The target was a PEP-CTERM protein-sorting domain-containing protein from Betaproteobacteria. Its binding site was a surface of strands and loops, rich in aromatic side chains and glycines, with a few charged residues.

Target sequence: MNTQTNPITARLPAAIGQTLKAALAATALAGLCASAQAQTANSVGFTPVNTSTEVGNSFSVQVRGTGFADTVIGGGFGFSYNPAVINLASISINRTVWEFAAGAGLHDPASGTVSDVYFASFNGVPPSATGFDIATLNFVAVAEGTSALTLTPSIDFPWVNTDVEVLSVSYGGGTVLVGAVPEPGTWASFGLGLLALLPVMRRRLRAA

The starting minibinder had 80 residues and three helices: MEEFFEELAEILNNGPFISMSEAWLAMLQAFPEYRARRLADGHSGTPSPEEKEELREFMDEFMKELFERFQELLREQEEQ

Computed backbone of the complex, before any changes:
């Protein structure tokens, strides 16, 4: 059965063995290009860096670029969160800025990771004193606790300028603190519920 | 825009791409070259709103298929 031989498919099977070797070589080449770019700081981070919310709330965190000295035509990133504390509902890439191509990557909800979010601009995104928007991450708080937010590079989608030179990018982190929500109608229910719950509340406090 | 889509497909089909990042860089290189030809022909280098919508629709589907195809090939290699 060789009716499925299109040019990309025919080269990619032979290239898989080369892809494993070239992934190692491409990493080394990207490192060399990044070293040539080391004199400029290009930063990608969360806005806000720290979020406080309560169980049940939806909230958003933006991913933004700052300090880019070059006009950027494309890039990518991944991120992670604590799925026991927050859930990722969606990723919205700013298609006003990144009109050429965009994709939300690969999401593993069980581990709380997303890899290979990618985006590209038709004309490029010029340097800006206030930076540029990339994406909005839409979360839901599902349990009390703290989630770290971590950005990671995408090996598949390096950041590049208009000359298609790979840029070195620094990634920031963030946090989400999720608290409990007090119940509505609190004073009447609180008084009666508090008396009934004293033993349970002691166990929770001790176990914590 | 059809001319650009055909050029992009030709570059990806004819290149010795061994990784997704190489395909990504080749795609990103193709667009500045296309834009330079538009400017040399007296056109705007900035696509119109209609052209942007056509590019968005094409590139979104094209990238989805390319990414899925790379992952299928990686799985096939692991099974061998």
């Amino acid at each position: 059965m060789n009716t499925q031989t299109n040019p990309i498919t025919a080269r990619l099977p032979a290239a898989i063995g080369q892809t494993l070797k070239a992934a190692l070589a491409a990493t080394a080449l990207a490192g060399l290009c990044a070293s040539a770019q080391a004199q400029t700081a290009n930063s990608v981070g969360f806005t806000p860096v720290n979020t406080s919310t309560e169980v049940g709330n939806s909230f958003s965190v933006q991913v933004r670029g700052t300090g880019f000295a070059d006009t950027v035509i494309g890039g990518g990133f991944g991120f992670s969160y604590n799925p026991a504390v927050i859930n990722l509902a969606s990723i919205s890439i700013n298609r006003t800025v990144w009109e050429f191509a965009a994709g939300a990557g690969l999401h593993d909800p069980a581990s709380g990771t997303v890899s290979d979010v990618y985006f590209a601009s038709f004309n490029g995104v010029p340097p800006s004193a206030t930076g540029f928007d990339i994406a909005t991450l839409n979360f839901v708080a599902v349990a009390e606790g703290t989630s770290a937010l971590t950005l990671t590079p995408s090996i598949d989608f390096p950041w590049v300028n208009t000359d298609v030179e790979v840029l070195s990018v620094s990634y920031g982190g963030g946090t989400v603190l999720v608290g409990a929500v007090p119940e509505p109608g609190t004073w009447a229910s609180f008084g009666l519920g508090l008396l009934a719950l004293l033993p349970v509340m002691r166990r929770r406090l001790r176990a914590a | 825009m059809e001319e650009f889509f055909e050029e992009l497909a030709e570059i990806l089909n004819n290149g010795p791409f061994i990784s997704m990042s190489e395909a990504w860089l080749a795609m990103l290189q193709a667009f500045p070259e296309y834009r330079a030809r538009r400017l040399a022909d007296g056109h705007s280098g900035t696509p119109s709103p209609e052209e942007k919508e056509e590019l968005r629709e094409f590139m979104d589907e094209f990238m989805k298929e390319l990414f899925e195809r790379f992952q299928e090939l990686l799985r096939e290699q692991e099974e061998q």

Every effect described here came from a computed assessment of a predicted interface, so neither structures nor outcomes were measured. Each variant was made from the template, meaning the best design so far. Residues belong to the binder unless marked as the target's.

## Variant 1: positions 24 and 35

Tyrosine in place of Trp24 and asparagine in place of Arg35, both in helix 2, ranked worse. Trp24 had covered target Gly74, Gly75, Tyr118, Phe119, Ala120, Phe157 and Pro158, hydrogen-bonding to that proline's backbone. Tyrosine packed against only the last two and bonded to the backbone of target Gly75. The short asparagine lost arginine's hydrogen bond to target Asn123. Either loss could have mattered.

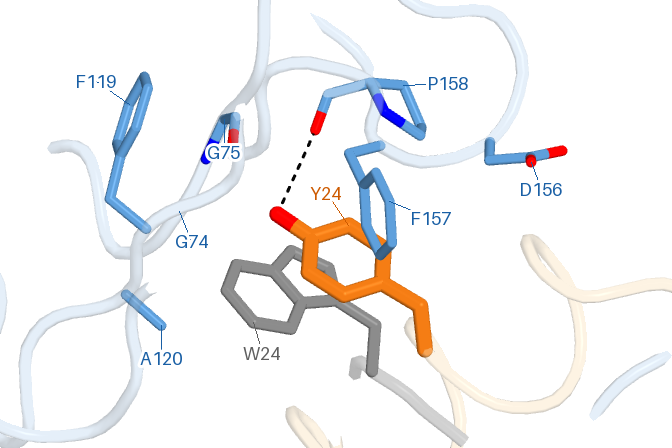
Tyrosine (orange) in place of Trp24 (gray), with target residues in blue, including Gly75, Phe157 and Pro158. These views use one predicted model apiece and draw its polar contacts as dashes; the text follows the consensus of the predictions, so the two can differ.

## Variant 2: positions 24 and 77

Methionine in place of Trp24, with tryptophan in place of Gln77 in helix 3, was strongly disfavored by the calculation. The complex could not be modelled reliably. Since Gln77 had made no lasting target contact, losing the broad ring of Trp24 was the likelier cause.

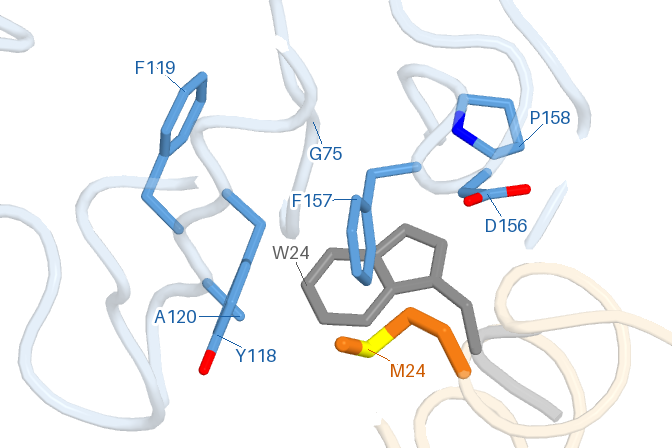
Methionine in place of Trp24, overlaid on the earlier pose near target Gly75, Tyr118 and Pro158.

## Variant 3: positions 15 and 31

Alanine in place of Gly15 in helix 1 and valine in place of Phe31 in helix 2 were predicted to improve binding, and both entered the template. Valine kept the contacts with target Phe100 and Phe122, while alanine had no steady partner. The binder shifted and lost contacts elsewhere, leaving the gain unexplained.

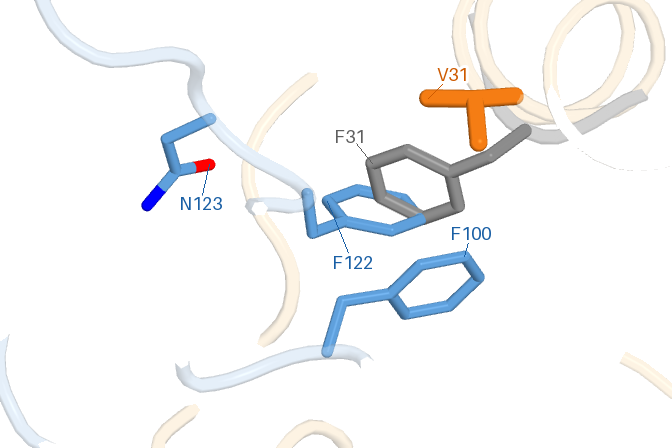
Valine in place of Phe31, beside target Phe100 and Phe122.

## Variant 4: positions 4 and 25

Tyrosine in place of Phe4 in helix 1 and isoleucine in place of Leu25 in helix 2 left the ranking about level, so the template stood. Position 4 let go of target Phe100, but Phe5 took over, perhaps compensating. Position 25 traded target Val164 and Val166 for Ala23 and Pro158.

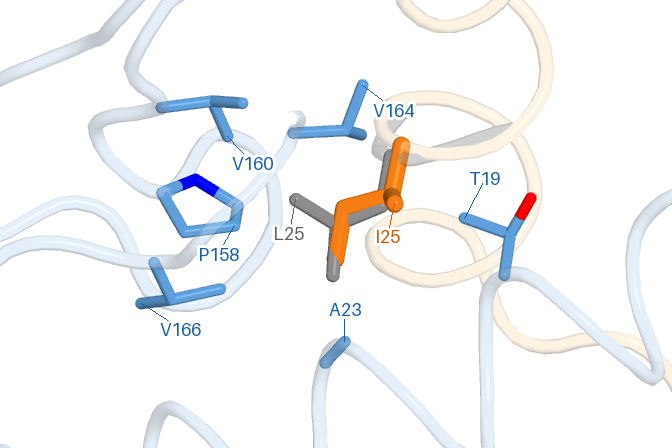
Isoleucine in place of Leu25, with target Ala23, Pro158, Val164 and Val166.

## Variant 5: positions 32 and 69

Isoleucine in place of Pro32 in helix 2 and tyrosine in place of Arg69 in helix 3 ranked better and were carried forward. Unlike proline, isoleucine reached target Thr162, and Leu55 gained contact with target Phe100. Position 69 stayed off the interface. Added nonpolar packing plausibly helped, though neither mutation was tested alone.

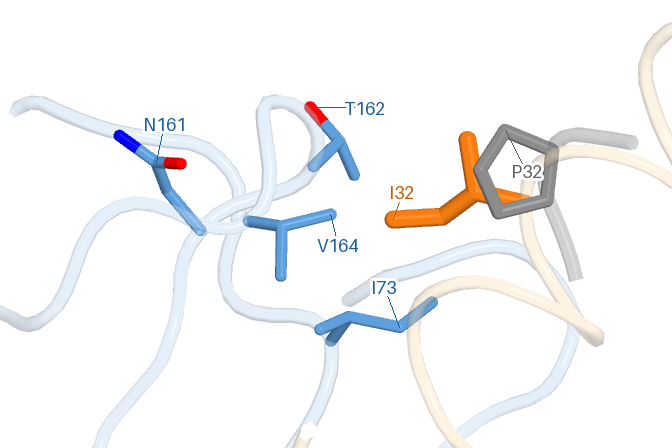
Isoleucine in place of Pro32, near target Ile73 and Thr162.

## Variant 6: positions 9, 14 and 52

With methionine in place of Ala9, glutamate in place of Asn14 and methionine in place of Lys52, the design was predicted to bind more tightly and became the template. The two helix 1 positions had no steady target contact. In helix 3, Met52 lay against target Glu99 and Phe122, where the previous template's lysine had held nothing. A flexible, nonpolar chain may have suited that aromatic ring.

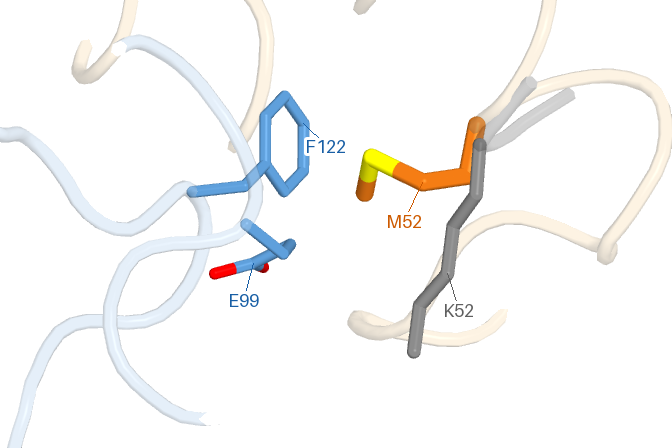
Methionine in place of Lys52, beside target Glu99 and Phe122.

## Variant 7: positions 13, 35 and 60

Glutamate in place of Asn13, lysine in place of Arg35 and glutamate in place of Asp60 ranked about the same and were not kept. Position 13, in helix 1, remained off the interface. Position 60, in helix 3, lost its salt bridge to target Arg95. Lysine gained a hydrogen bond to the backbone of target Phe122, possibly offsetting that loss.

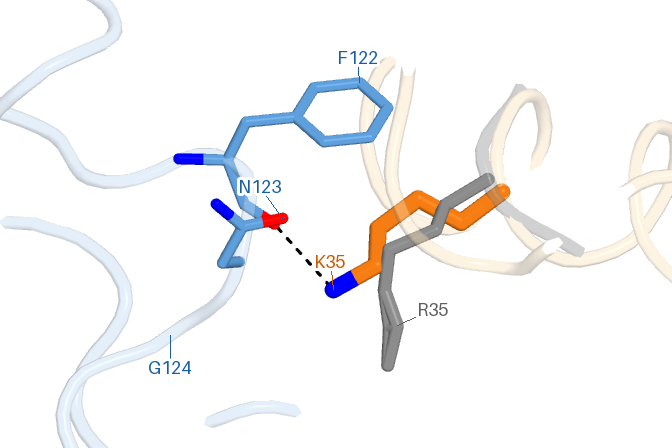
Lysine in place of Arg35, near target Phe122 and Asn123.

## Variant 8: positions 4 and 52

Methionine in place of Phe4 and isoleucine in place of Met52 ranked far worse. The binder moved, and position 4 lost target Phe100, while isoleucine still touched target Glu99 and Phe122. The missing aromatic contact was one possible cause, and the poorer helix-forming tendency of isoleucine another.

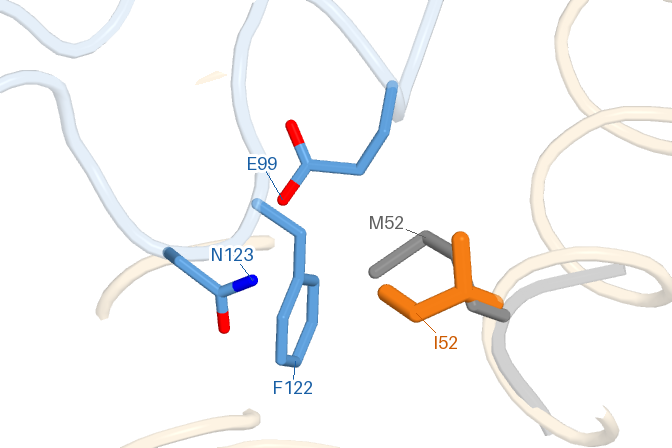
Isoleucine in place of Met52, beside target Glu99 and Phe122.

## Variant 9: positions 16 and 62

Glycine in place of Pro16 in helix 1 and tyrosine in place of Phe62 in helix 3 were predicted to impair binding greatly. Neither position held the target before or after, so contacts offered no explanation. A looser backbone or an added hydroxyl may have disturbed the binder's fold.

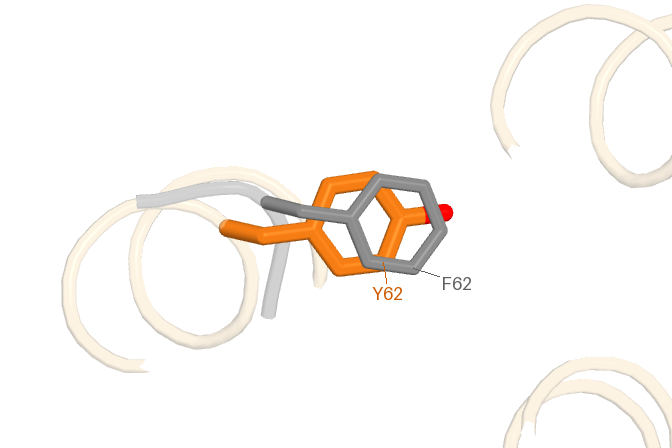
Tyrosine in place of Phe62, with no target residue close enough to draw.

## Variant 10: positions 11, 16 and 62

Leucine in place of Ile11 in helix 1, again with glycine in place of Pro16 and tyrosine in place of Phe62, was heavily disfavored by the calculation. Leu11 had no steady target partner. Tyr62 reached target Ile16, but in the shifted pose Phe4, Met52 and Asp60 lost target Phe100, Phe122 and Arg95, respectively, apparently a poor exchange.

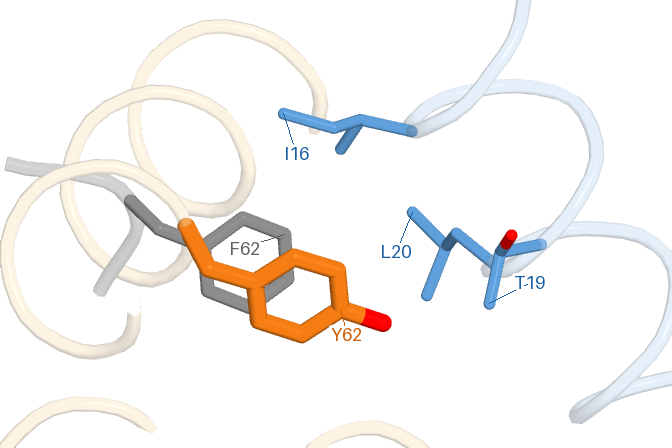
Tyrosine in place of Phe62, near target Ile16, Thr19 and Leu20.

## Variant 11: positions 13 and 60

Glutamate in place of both Asn13 and Asp60 ranked worse. Glu60 kept the charge but only grazed target Arg95, suggesting that side-chain length mattered. Variant 7 differed only by Lys35, which therefore seemed to have compensated for this pair.

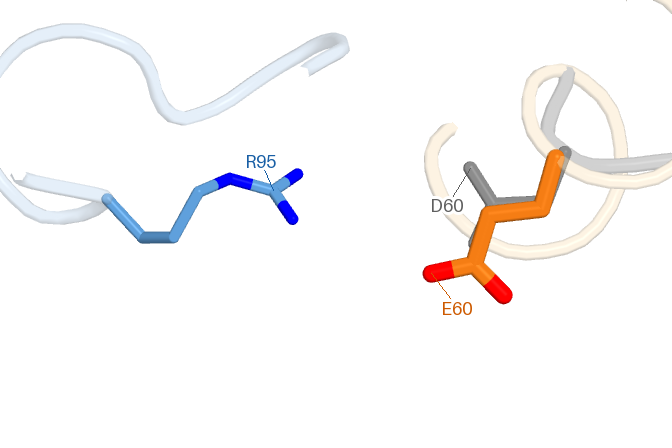
Glutamate in place of Asp60, near target Arg95.

## Variant 12: positions 4, 31 and 35

Methionine in place of both Phe4 and Val31, plus tryptophan in place of Arg35, gave a design predicted to bind far more weakly. Met31 added target Ile73 and Ser121, but position 4 left target Phe100 for Gly17, and position 35 lost target Asn123. Extra bulk around target Phe122 may have displaced the binder.

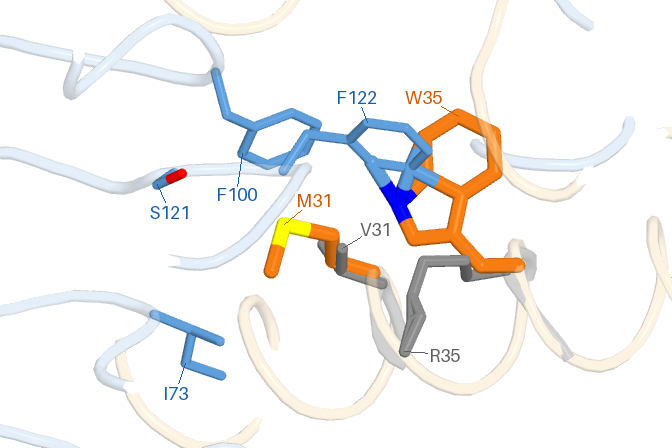
Methionine in place of Val31 and tryptophan in place of Arg35, near target Ile73, Phe100 and Phe122.

## Variant 13: positions 17 and 67

Proline in place of Phe17 in helix 1 and glutamine in place of Phe67 in helix 3 were disfavored by the calculation. Phe67 had spanned target Gly105, Leu106, Asp116 and Phe157, whereas polar glutamine kept only the last. Lost packing probably contributed, although proline could also have strained its helix.

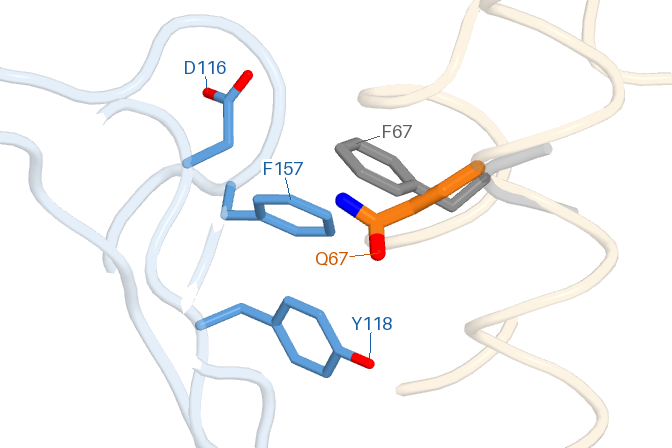
Glutamine in place of Phe67, with target Asp116, Tyr118 and Phe157.

## Variant 14: positions 21 and 24

Threonine in place of Ser21 and tyrosine in place of Trp24, both in helix 2, ranked worse. Threonine hydrogen-bonded to the target backbone at Asp156, and tyrosine at Gly75 and Pro158. These bonds apparently could not replace tryptophan's packing over target Gly74, Gly75 and Tyr118. Glycines leave backbone exposed, which suits a wide, flat ring.

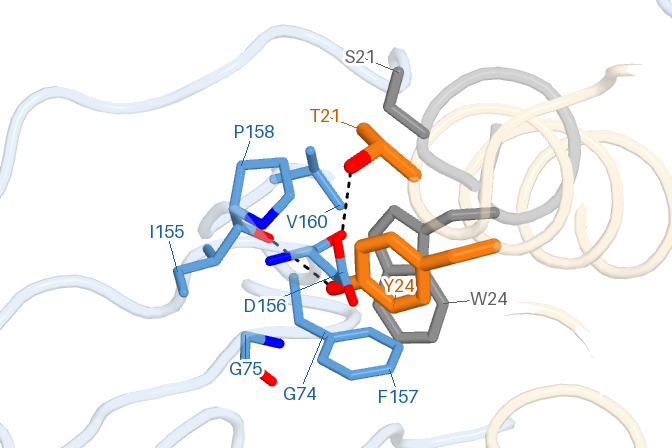
Threonine in place of Ser21 and tyrosine in place of Trp24, near target Gly75, Asp156 and Pro158.

## Variant 15: positions 28, 52 and 60

Isoleucine in place of Leu28, leucine in place of Met52 and glutamine in place of Asp60 were predicted to impair binding severely. In helix 2, Ile28 retained target Ile73 and Val160. The likelier costs were that Leu52 missed target Phe122 and that neutral Gln60 lost the salt bridge to target Arg95.

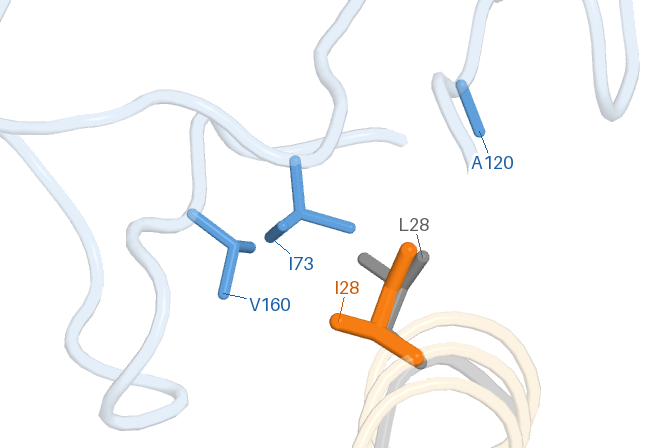
Isoleucine in place of Leu28, with target Ile73, Ala120 and Val160.

## The resulting design

Variant 6 was the best overall and ranked far better than the start. It carried Met9, Glu14, Ala15, Val31, Ile32, Met52 and Tyr69, and its interface was predicted with confidence.

Final sequence: MEEFFEELMEILNEAPFISMSEAWLAMLQAVIEYRARRLADGHSGTPSPEEMEELREFMDEFMKELFEYFQELLREQEEQ

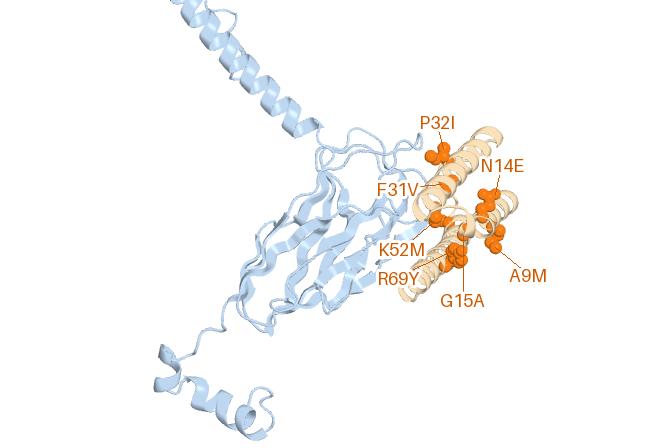
The final complex, with the target pale blue, the binder pale orange and mutated side chains as orange spheres.

The predictions favored a largely nonpolar binder face, though mutations always came in groups and individual roles remained inferences. Tryptophan at 24 covered the target's glycine patch, and phenylalanine at 67 lay against target Leu106 and Phe157. Around target Phe100 and Phe122, the preferred set was phenylalanine at 4, compact valine at 31 and unbranched methionine at 52, supported by Leu55 and Met59. Isoleucine at 32, a long basic residue at 35 and aspartate at 60, facing target Arg95, completed the pattern.

The calculations argued against smaller residues at 24, added bulk at 31 and 35 together, and glycine at 16 paired with tyrosine at 62. Variants with methionine at 4, branched chains at 52 or glutamine at 60 or 67 also ranked worse.